# A nanobody against a bacterial DUF1330 protein

The starting design was a nanobody (VHH) of 113 residues, set against a helix and the neighbouring loops and strands of a bacterial DUF1330 domain-containing protein. All structures and changes in binding described here were computed, and none was measured.

Target sequence: MSAYVIADITVNDLERYEDYKKLAPPAIAAYGGKYVARGGKAEKLEGNWEPGRVIILEFESVEKAKQFIDSPEYREARALRHKTATSKIIVVEGL

Starting nanobody: DVQLQASGGGSVQAGGSLRLSCVASQNLDSDSTMGWYRQVPGSQRERVALIDYYVKEYAGSVEGRFTISRDNAKNSIYLQMNNLKPEDSAVYYCRAFGGDKYWGQGTQVTVSS

Co-folded model of the target and the binder:
Amino acid sequence: MSAYVIADITVNDLERYEDYKKLAPPAIAAYGGKYVARGGKAEKLEGNWEPGRVIILEFESVEKAKQFIDSPEYREARALRHKTATSKIIVVEGL
Amino acid sequence: DVQLQASGGGSVQAGGSLRLSCVASQNLDSDSTMGWYRQVPGSQRERVALIDYYVKEYAGSVEGRFTISRDNAKNSIYLQMNNLKPEDSAVYYCRAFGGDKYWGQGTQVTVSS
């Protein structure tokens, strides 16, 4: 079953966050992840949610997604994301 | 390949206003941050303002006086500069962060006392 990582990111330091954007793709790809959405314009259709930068990744499984986010390959990128942004991240099992 | 064209510079008296424009030669994908930098001869370029879809950032020296805005339909950003001071005199550059690093041509702003 596929899995989707969904992140809603509030960027606090745009210039340094640009460095994170360069580090993240190789780490994602190392675990078979693929971008489905990467900070595209989000438009509210209903409700009181005000998203920031929205990321959607597809992985082959929830286990692969969890391996990615805790991986050595992602460690530097993750630290930089924590310094430059506030994030809400979930993984959702797909069909 | 992205080309950026900055315009709107000129000479103005202190307290005056100018509006800079920067248009990109092709559609910048949604994962694009753009912004304005400025440079006085002999100094490094300094950040003036950055814009994402949802976030604007300003250098402290211009906050409250300058406003960055973006029109994605026109692939453009703007810098409204109000209450200009002689220390704002510089060459202003626009920049796009998506893809390869790319600086636009600069536009001269000169503020006389």

Numbering runs sequentially along each chain, rather than by an antibody scheme. In CDR1, the binder's Asp31 formed salt bridges with the target's Lys21, Arg38 and Arg53, while Thr33 hydrogen-bonded to Glu18 and Lys21. CDR2 gathered around the target's Leu14 and reached the loops at Lys41 and Gly52. Framework residues Tyr37 and Arg47 engaged the target's Glu15, and Phe97 of CDR3 rested on its Glu18.

Each new design changed two binder residues in the template, meaning the best design up to that point.

## The rim and the surface around the target's Leu14

The first design combined S30G and G99D. Ser30 had grazed the target's Gly39 and Gly40, and Gly99 had no lasting contact. After these changes, predicted affinity was higher, and both entered the template. Gly30 only brushed Gly39 and Asp99 found no steady partner, so the contacts did not explain the gain.

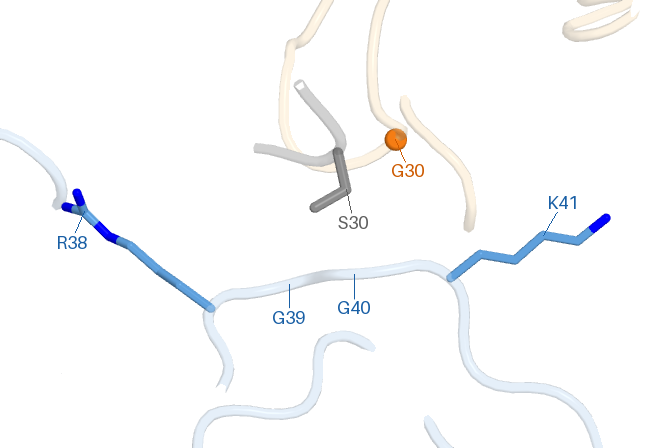
S30G beside the target's Gly39 and Gly40, with the old side chain gray, the new one orange and target residues blue, as in all close-ups. These views use one predicted model apiece and draw its polar contacts as dashes; the text counts only contacts that most of the models share.

L50F and R95K came next. Leu50 had packed against the target's Leu14 and Glu15, and Arg95 had lightly touched Glu15. In predicted binding, this variant was severely impaired. It had no reliable pose; a rigid ring may have fitted poorly in the leucine's place, though the lysine could also have contributed.

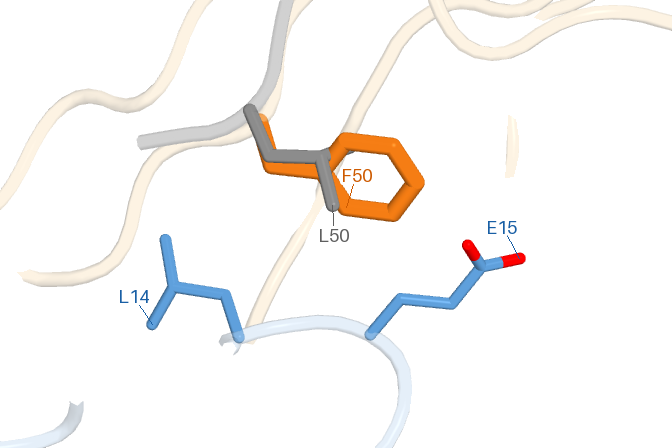
L50F with the target's Leu14 and Glu15.

Y53L was paired with E57S. The binder's Tyr53 had lain on the target's Gly40 and Lys41, while Glu57 packed on Leu14 and hydrogen-bonded to its backbone, despite the like charge of Asp13 nearby. Computed affinity stood below the template's. Leu53 shifted onto Gly39 and Gly40, Ser57 lost the hydrogen bond, and the binder's Tyr54 lost its hold on Gly40, Gly52 and Arg53. New contacts to the target's Lys21 and Arg38 apparently did not compensate.

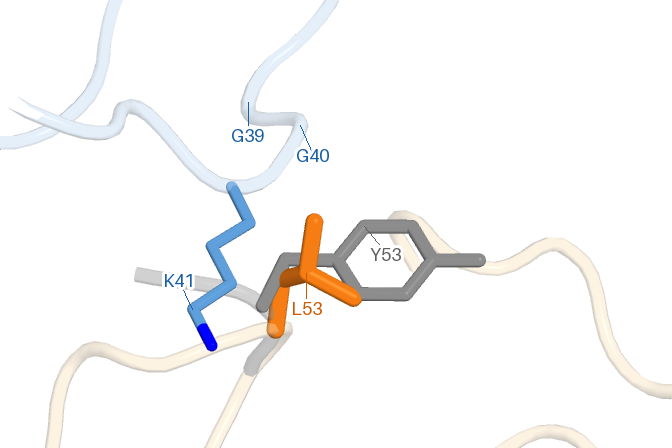
Y53L near the target's Gly39, Gly40 and Lys41, with the old binder laid onto the new pose.

V55Y and F97A altered two nonpolar contacts, Val55 on the target's Leu14 and Phe97 on its Glu18. Following these changes, the modelled complex showed greatly impaired binding. Its arrangement was uncertain, and either crowding by the tyrosine or loss of the phenyl ring could have been responsible.

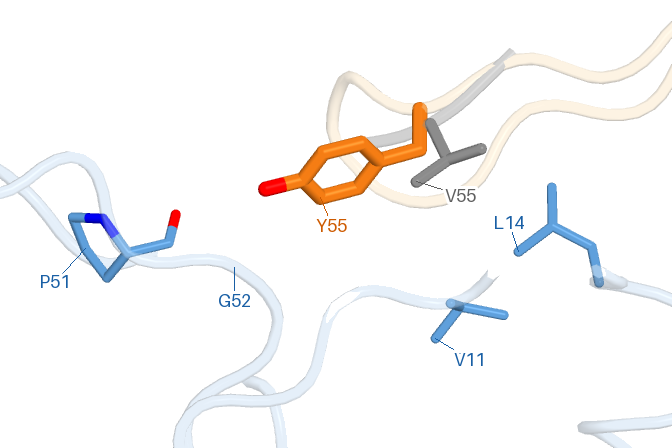
V55Y near the target's Val11 and Leu14, with the variant laid onto the earlier pose.

## CDR2 between the target's helix and loops

L50M accompanied Y54W. Leu50 had covered the target's Leu14 and Glu15; Tyr54 had hydrogen-bonded to the backbone of Gly40 and Ala42 and packed on Gly52 and Arg53. The model suggested that the pair left affinity lower than before. No dependable pose emerged. Tryptophan lacks tyrosine's hydroxyl and methionine is more flexible than leucine, so either might have loosened the fit.

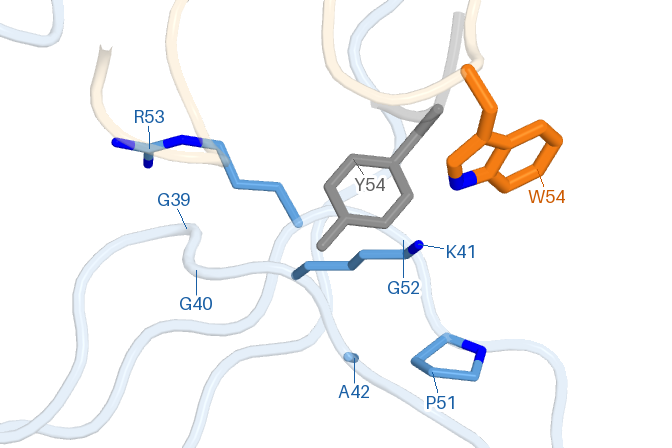
Y54W among the target's Gly40, Ala42, Gly52 and Arg53, with the variant laid onto the earlier pose.

The same two contacts were changed by L50V and Y54R. Afterwards, predicted affinity was much lower, and the binder could not be placed with confidence. Valine may have fallen short of the target's Leu14, while arginine would have brought positive charge near its Lys41 and Arg53.

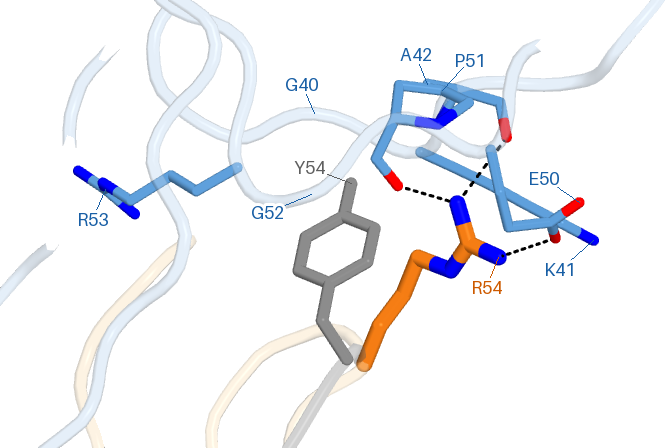
Y54R with the target's Lys41, Gly52 and Arg53.

Another design joined L50V to V55Y, changing two residues that had packed on the target's Leu14. Its computed binding was heavily impaired, again without a settled pose. Shrinking one side chain and enlarging the other probably spoiled the fit around that leucine.

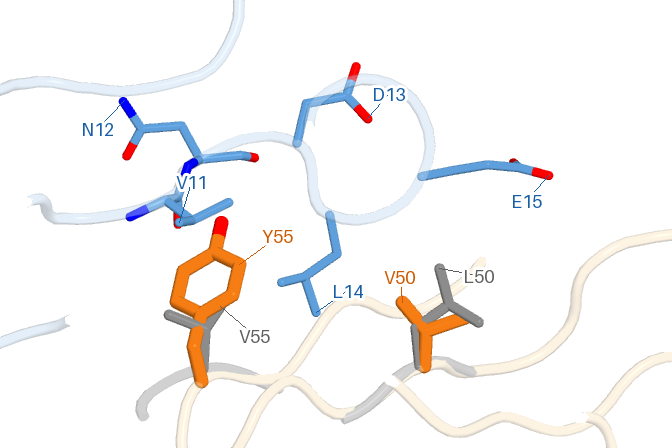
V55Y and L50V around the target's Leu14 and Glu15, with the variant laid onto the earlier pose.

## The target's Lys21 and its neighbours

D31L was combined with F97V. Asp31 had bridged to the target's Lys21 and Arg53, and Phe97 had rested on Glu18. Predicted affinity stood below that of the template. The pose was unresolved, but leucine could not have formed the salt bridges, and valine offered less packing surface than the ring.

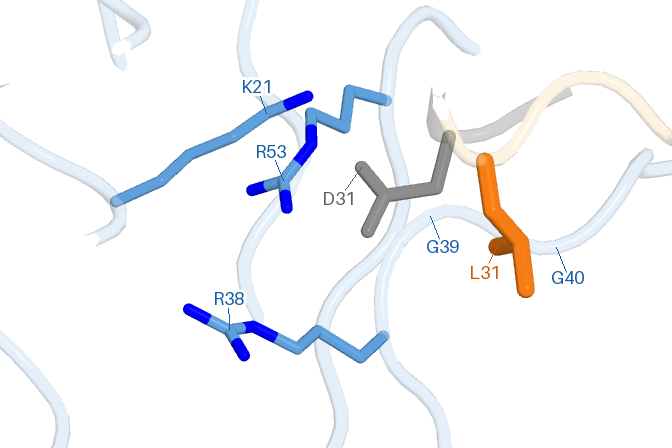
D31L near the target's Lys21, Arg38 and Arg53, with the variant laid onto the earlier pose.

D52N and V55G changed two neighbours of the target's Leu14, which Asp52 had skimmed and Val55 had packed against. Following these changes, the modelled complex showed greatly improved binding, and this design became the template. Asn52 lightly touched Leu14 and Lys21, and Gly55 only grazed Leu14. The binder's Tyr54 gave up its bond to Gly40 but gained packing on Val11 and a hydrogen bond to Lys21. Glycine may have freed the loop to reseat that tyrosine, although the neutral asparagine could have mattered too.

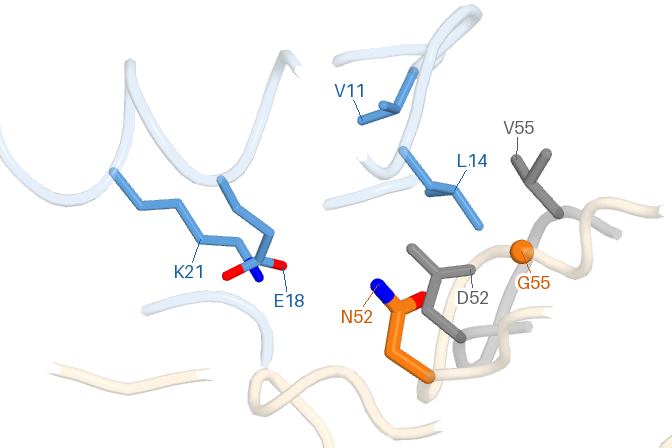
V55G and D52N with the target's Val11, Leu14, Glu18 and Lys21.

D31Q came with G98N. Asp31 had held its salt bridges to the target's Lys21 and Arg53, and the backbone of Gly98 had hydrogen-bonded to Lys22. The model suggested that these changes left affinity far lower. Gln31 merely packed on Gly39 and Gly40, Asn98 scarcely reached Lys22, and the binder's Tyr54 lost its bond to Lys21. Removing the charge that paired with the basic patch was a likely cause.

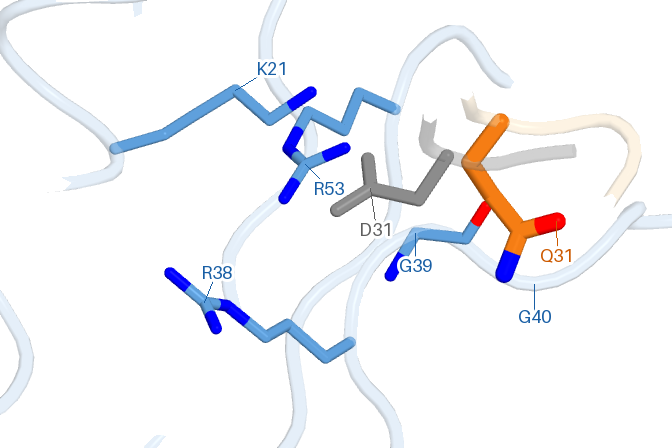
D31Q with the target's Lys21, Arg38, Gly39 and Arg53.

E57S and G98A changed residues that had hydrogen-bonded to the target's Leu14 backbone and Lys22, respectively. Afterwards, predicted affinity was about the same, and the template was kept. Both bonds disappeared, but the binder's Asp100 gained a salt bridge to Lys22. That bridge, with relief of the repulsion from the target's Asp13, may have balanced the losses.

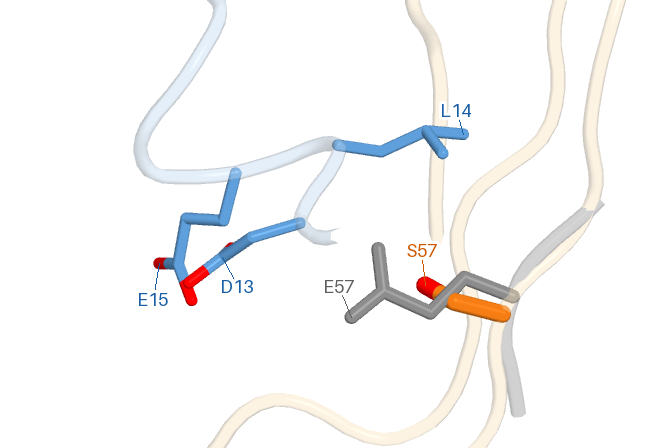
E57S beside the target's Asp13, Leu14 and Glu15.

D31N and L50Q replaced the aspartate facing the target's Lys21 and Arg53 and the leucine on its Leu14 and Glu15. In computed binding, the variant was badly impaired, and no trustworthy pose was found. Asparagine kept aspartate's shape without its charge, while glutamine put a polar group into a greasy contact; either could have been costly.

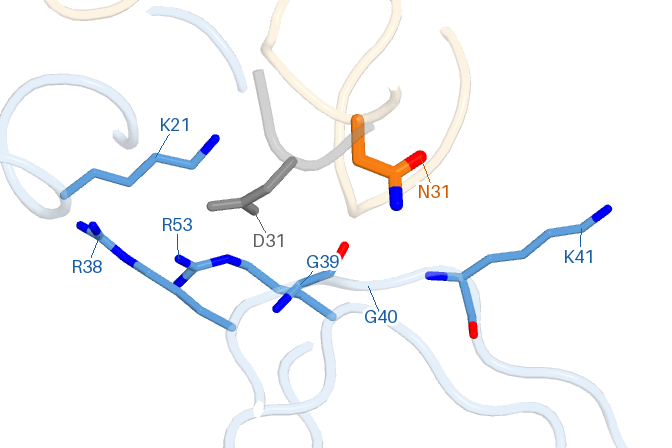
D31N near the target's Lys21, Arg38 and Arg53, with the variant laid onto the earlier pose.

## Along the target's helix at Glu18

S32N and K101Y changed two residues with no steady target contact. Predicted affinity stood above the template's, and both were carried forward. Asn32 just brushed the target's Glu18 and Lys21, whereas Tyr101 packed on Glu18 and Lys22 and hydrogen-bonded to Asp19 and the backbone of Glu18 and Asp19. The binder's Thr33, Tyr37 and Arg47 also gained contacts, with Glu18, Glu15 and Asp13 respectively. Tyrosine suits such a surface, with a ring for the side-chain stems and a hydroxyl for polar groups, though its effect was not isolated.

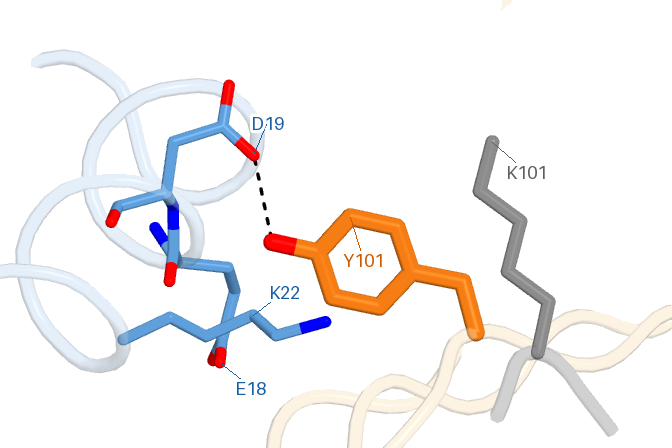
K101Y with the target's Glu18, Asp19 and Lys22.

T33I was paired with Y53G. Thr33 had packed on and hydrogen-bonded to the target's Glu18, and Tyr53 had covered Gly40 and Lys41. Following these changes, the modelled complex showed sharply impaired binding. Ile33 packed on Leu14 and Glu18 without hydrogen bonds, Gly53 lost touch with the target, and contacts to Asp13 and Glu15 thinned. Losing both a hydroxyl and a packing surface probably outweighed the new hydrogen bonds from the binder's Tyr54 and Tyr101.

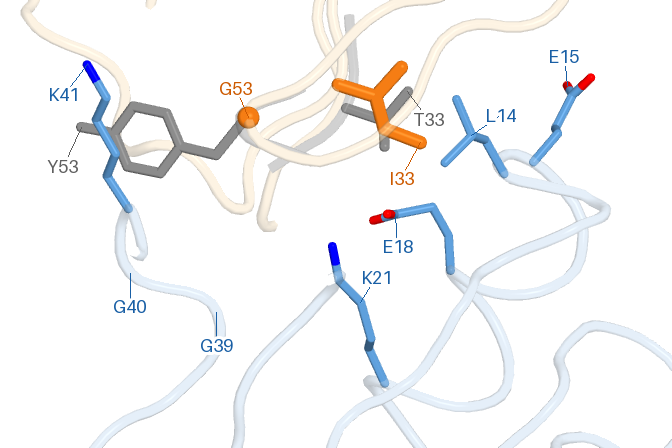
T33I and Y53G with the target's Leu14, Glu18, Gly40 and Lys41.

## The target's Gly40 loop and the flanking contacts

G30S restored the original serine and was joined by Y53L. Gly30 had no steady contact, while Tyr53 had lain on the target's Gly40 and Lys41. The model suggested that this left affinity lower than before. Ser30 made no lasting contact, Leu53 kept only Lys41, and the binder's Glu57 stopped packing on Leu14. CDR1 may have preferred glycine's flexibility, but the contacts gave no clear answer.

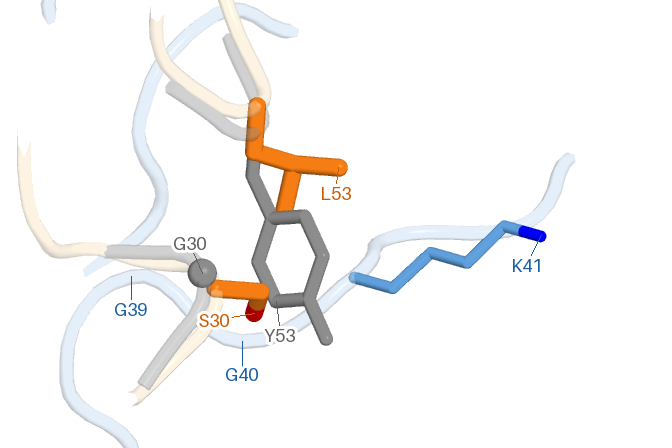
Y53L and G30S near the target's Gly39, Gly40 and Lys41.

Y53L was then combined with L28I, at a position without steady target contact. After these changes, predicted affinity was essentially the same, and neither was adopted. Ile28 stayed clear of the target, and Leu53 retained both Gly40 and Lys41. Leucine could apparently replace the ring here, which pointed to partner changes, or the combinations, in its earlier setbacks.

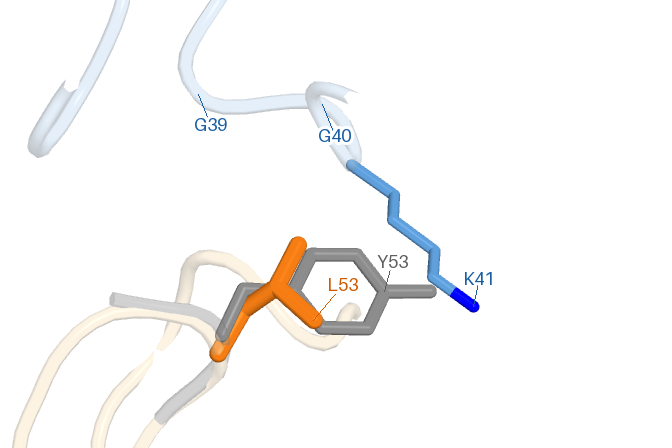
Y53L against the target's Gly39, Gly40 and Lys41.

G55I accompanied F97I. Gly55 had skimmed the target's Leu14, and Phe97 had packed on Glu15 and Glu18. In predicted binding, this variant was strongly impaired. Both isoleucines packed on those same partners, yet the binder lost Thr33's backbone bond to Glu18, Arg47's bridge to Asp13 and Leu50's packing on Glu15. The branched side chains may have shifted it along the helix.

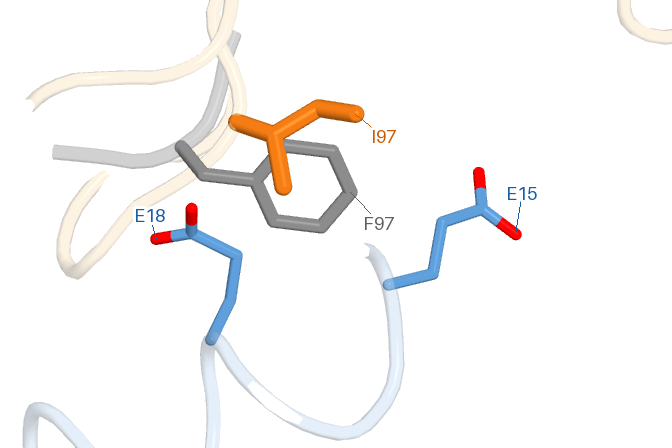
F97I with the target's Glu15 and Glu18.

D31R and T33H replaced the partners of the target's Lys21 and Arg53, and of its Glu18, respectively. Computed affinity stood far below the template's, with no credible pose. Arginine would have faced like charges, and histidine may have been too bulky for the threonine's place.

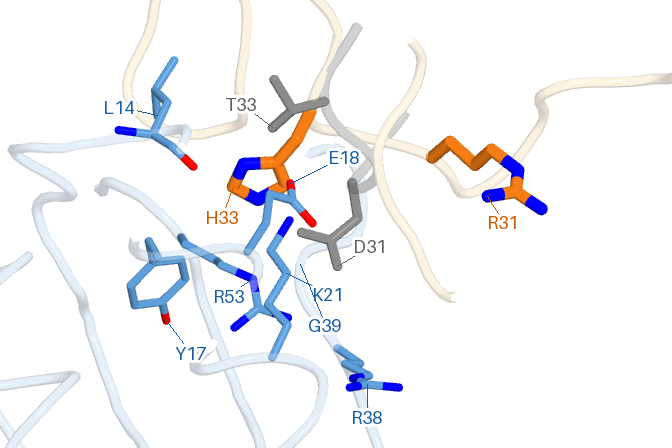
T33H and D31R near the target's Glu18, Lys21 and Arg53, with the variant laid onto the earlier pose.

Y53L and G55A changed the ring on the target's Gly40 and Lys41 and the glycine beside its Leu14. Following these changes, the modelled complex showed roughly unchanged binding, so the template stayed. Leu53 kept both loop contacts and Ala55 packed on Leu14, suggesting room for a methyl group but no clear benefit from it.

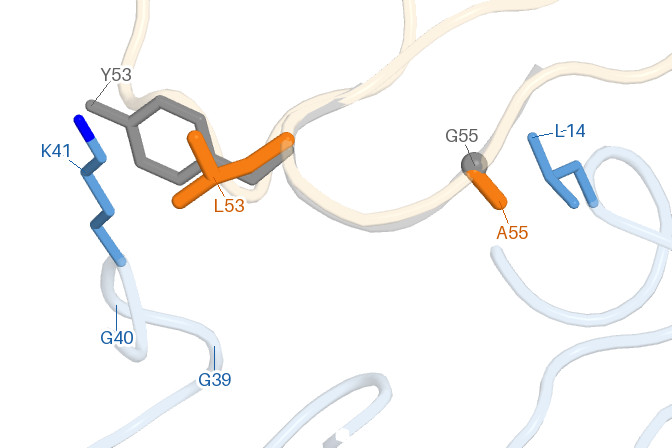
Y53L and G55A with the target's Leu14, Gly40 and Lys41.

## The whole interface

The best design carried S30G, S32N, D52N, V55G, G99D and K101Y. It had a confidently modelled interface and was predicted to bind far better than the starting nanobody.

Final nanobody: DVQLQASGGGSVQAGGSLRLSCVASQNLDGDNTMGWYRQVPGSQRERVALINYYGKEYAGSVEGRFTISRDNAKNSIYLQMNNLKPEDSAVYYCRAFGDDYYWGQGTQVTVSS

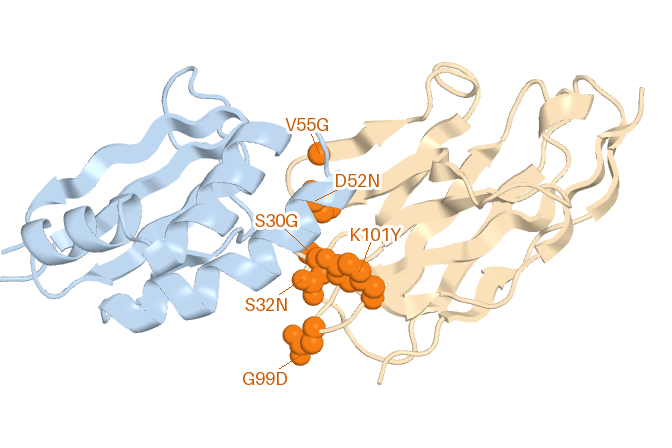
The final complex, with the target pale blue, the binder pale orange and side chains that differ from the start as orange spheres.

Because changes came in pairs, the preferences at single positions were inferences. The predictions favored a binder with aspartate at position 31, facing the target's Lys21 and Arg53, and leucine at 50, covering its Leu14 and Glu15. Against the helix, they favored a small hydroxyl side chain at 33 for Glu18, phenylalanine at 97 over Glu15 and Glu18, and tyrosine at 101 reaching Glu18, Asp19 and Lys22. The binder's Tyr37, Arg47 and Arg95 supplied polar partners for Glu15.

In CDR2, the predictions favored tyrosine at 54, between the target's Val11, Lys21 and Arg53, with glycine or alanine at 55 and asparagine at 52. Position 53 accepted tyrosine or, in some combinations, leucine on the Gly40 loop, and glycine was preferred at 30. They argued against neutralizing or reversing the charge at 31, replacing Leu50 or Tyr54, putting bulk at 33 or 55, and trading the ring at 97 for an aliphatic side chain.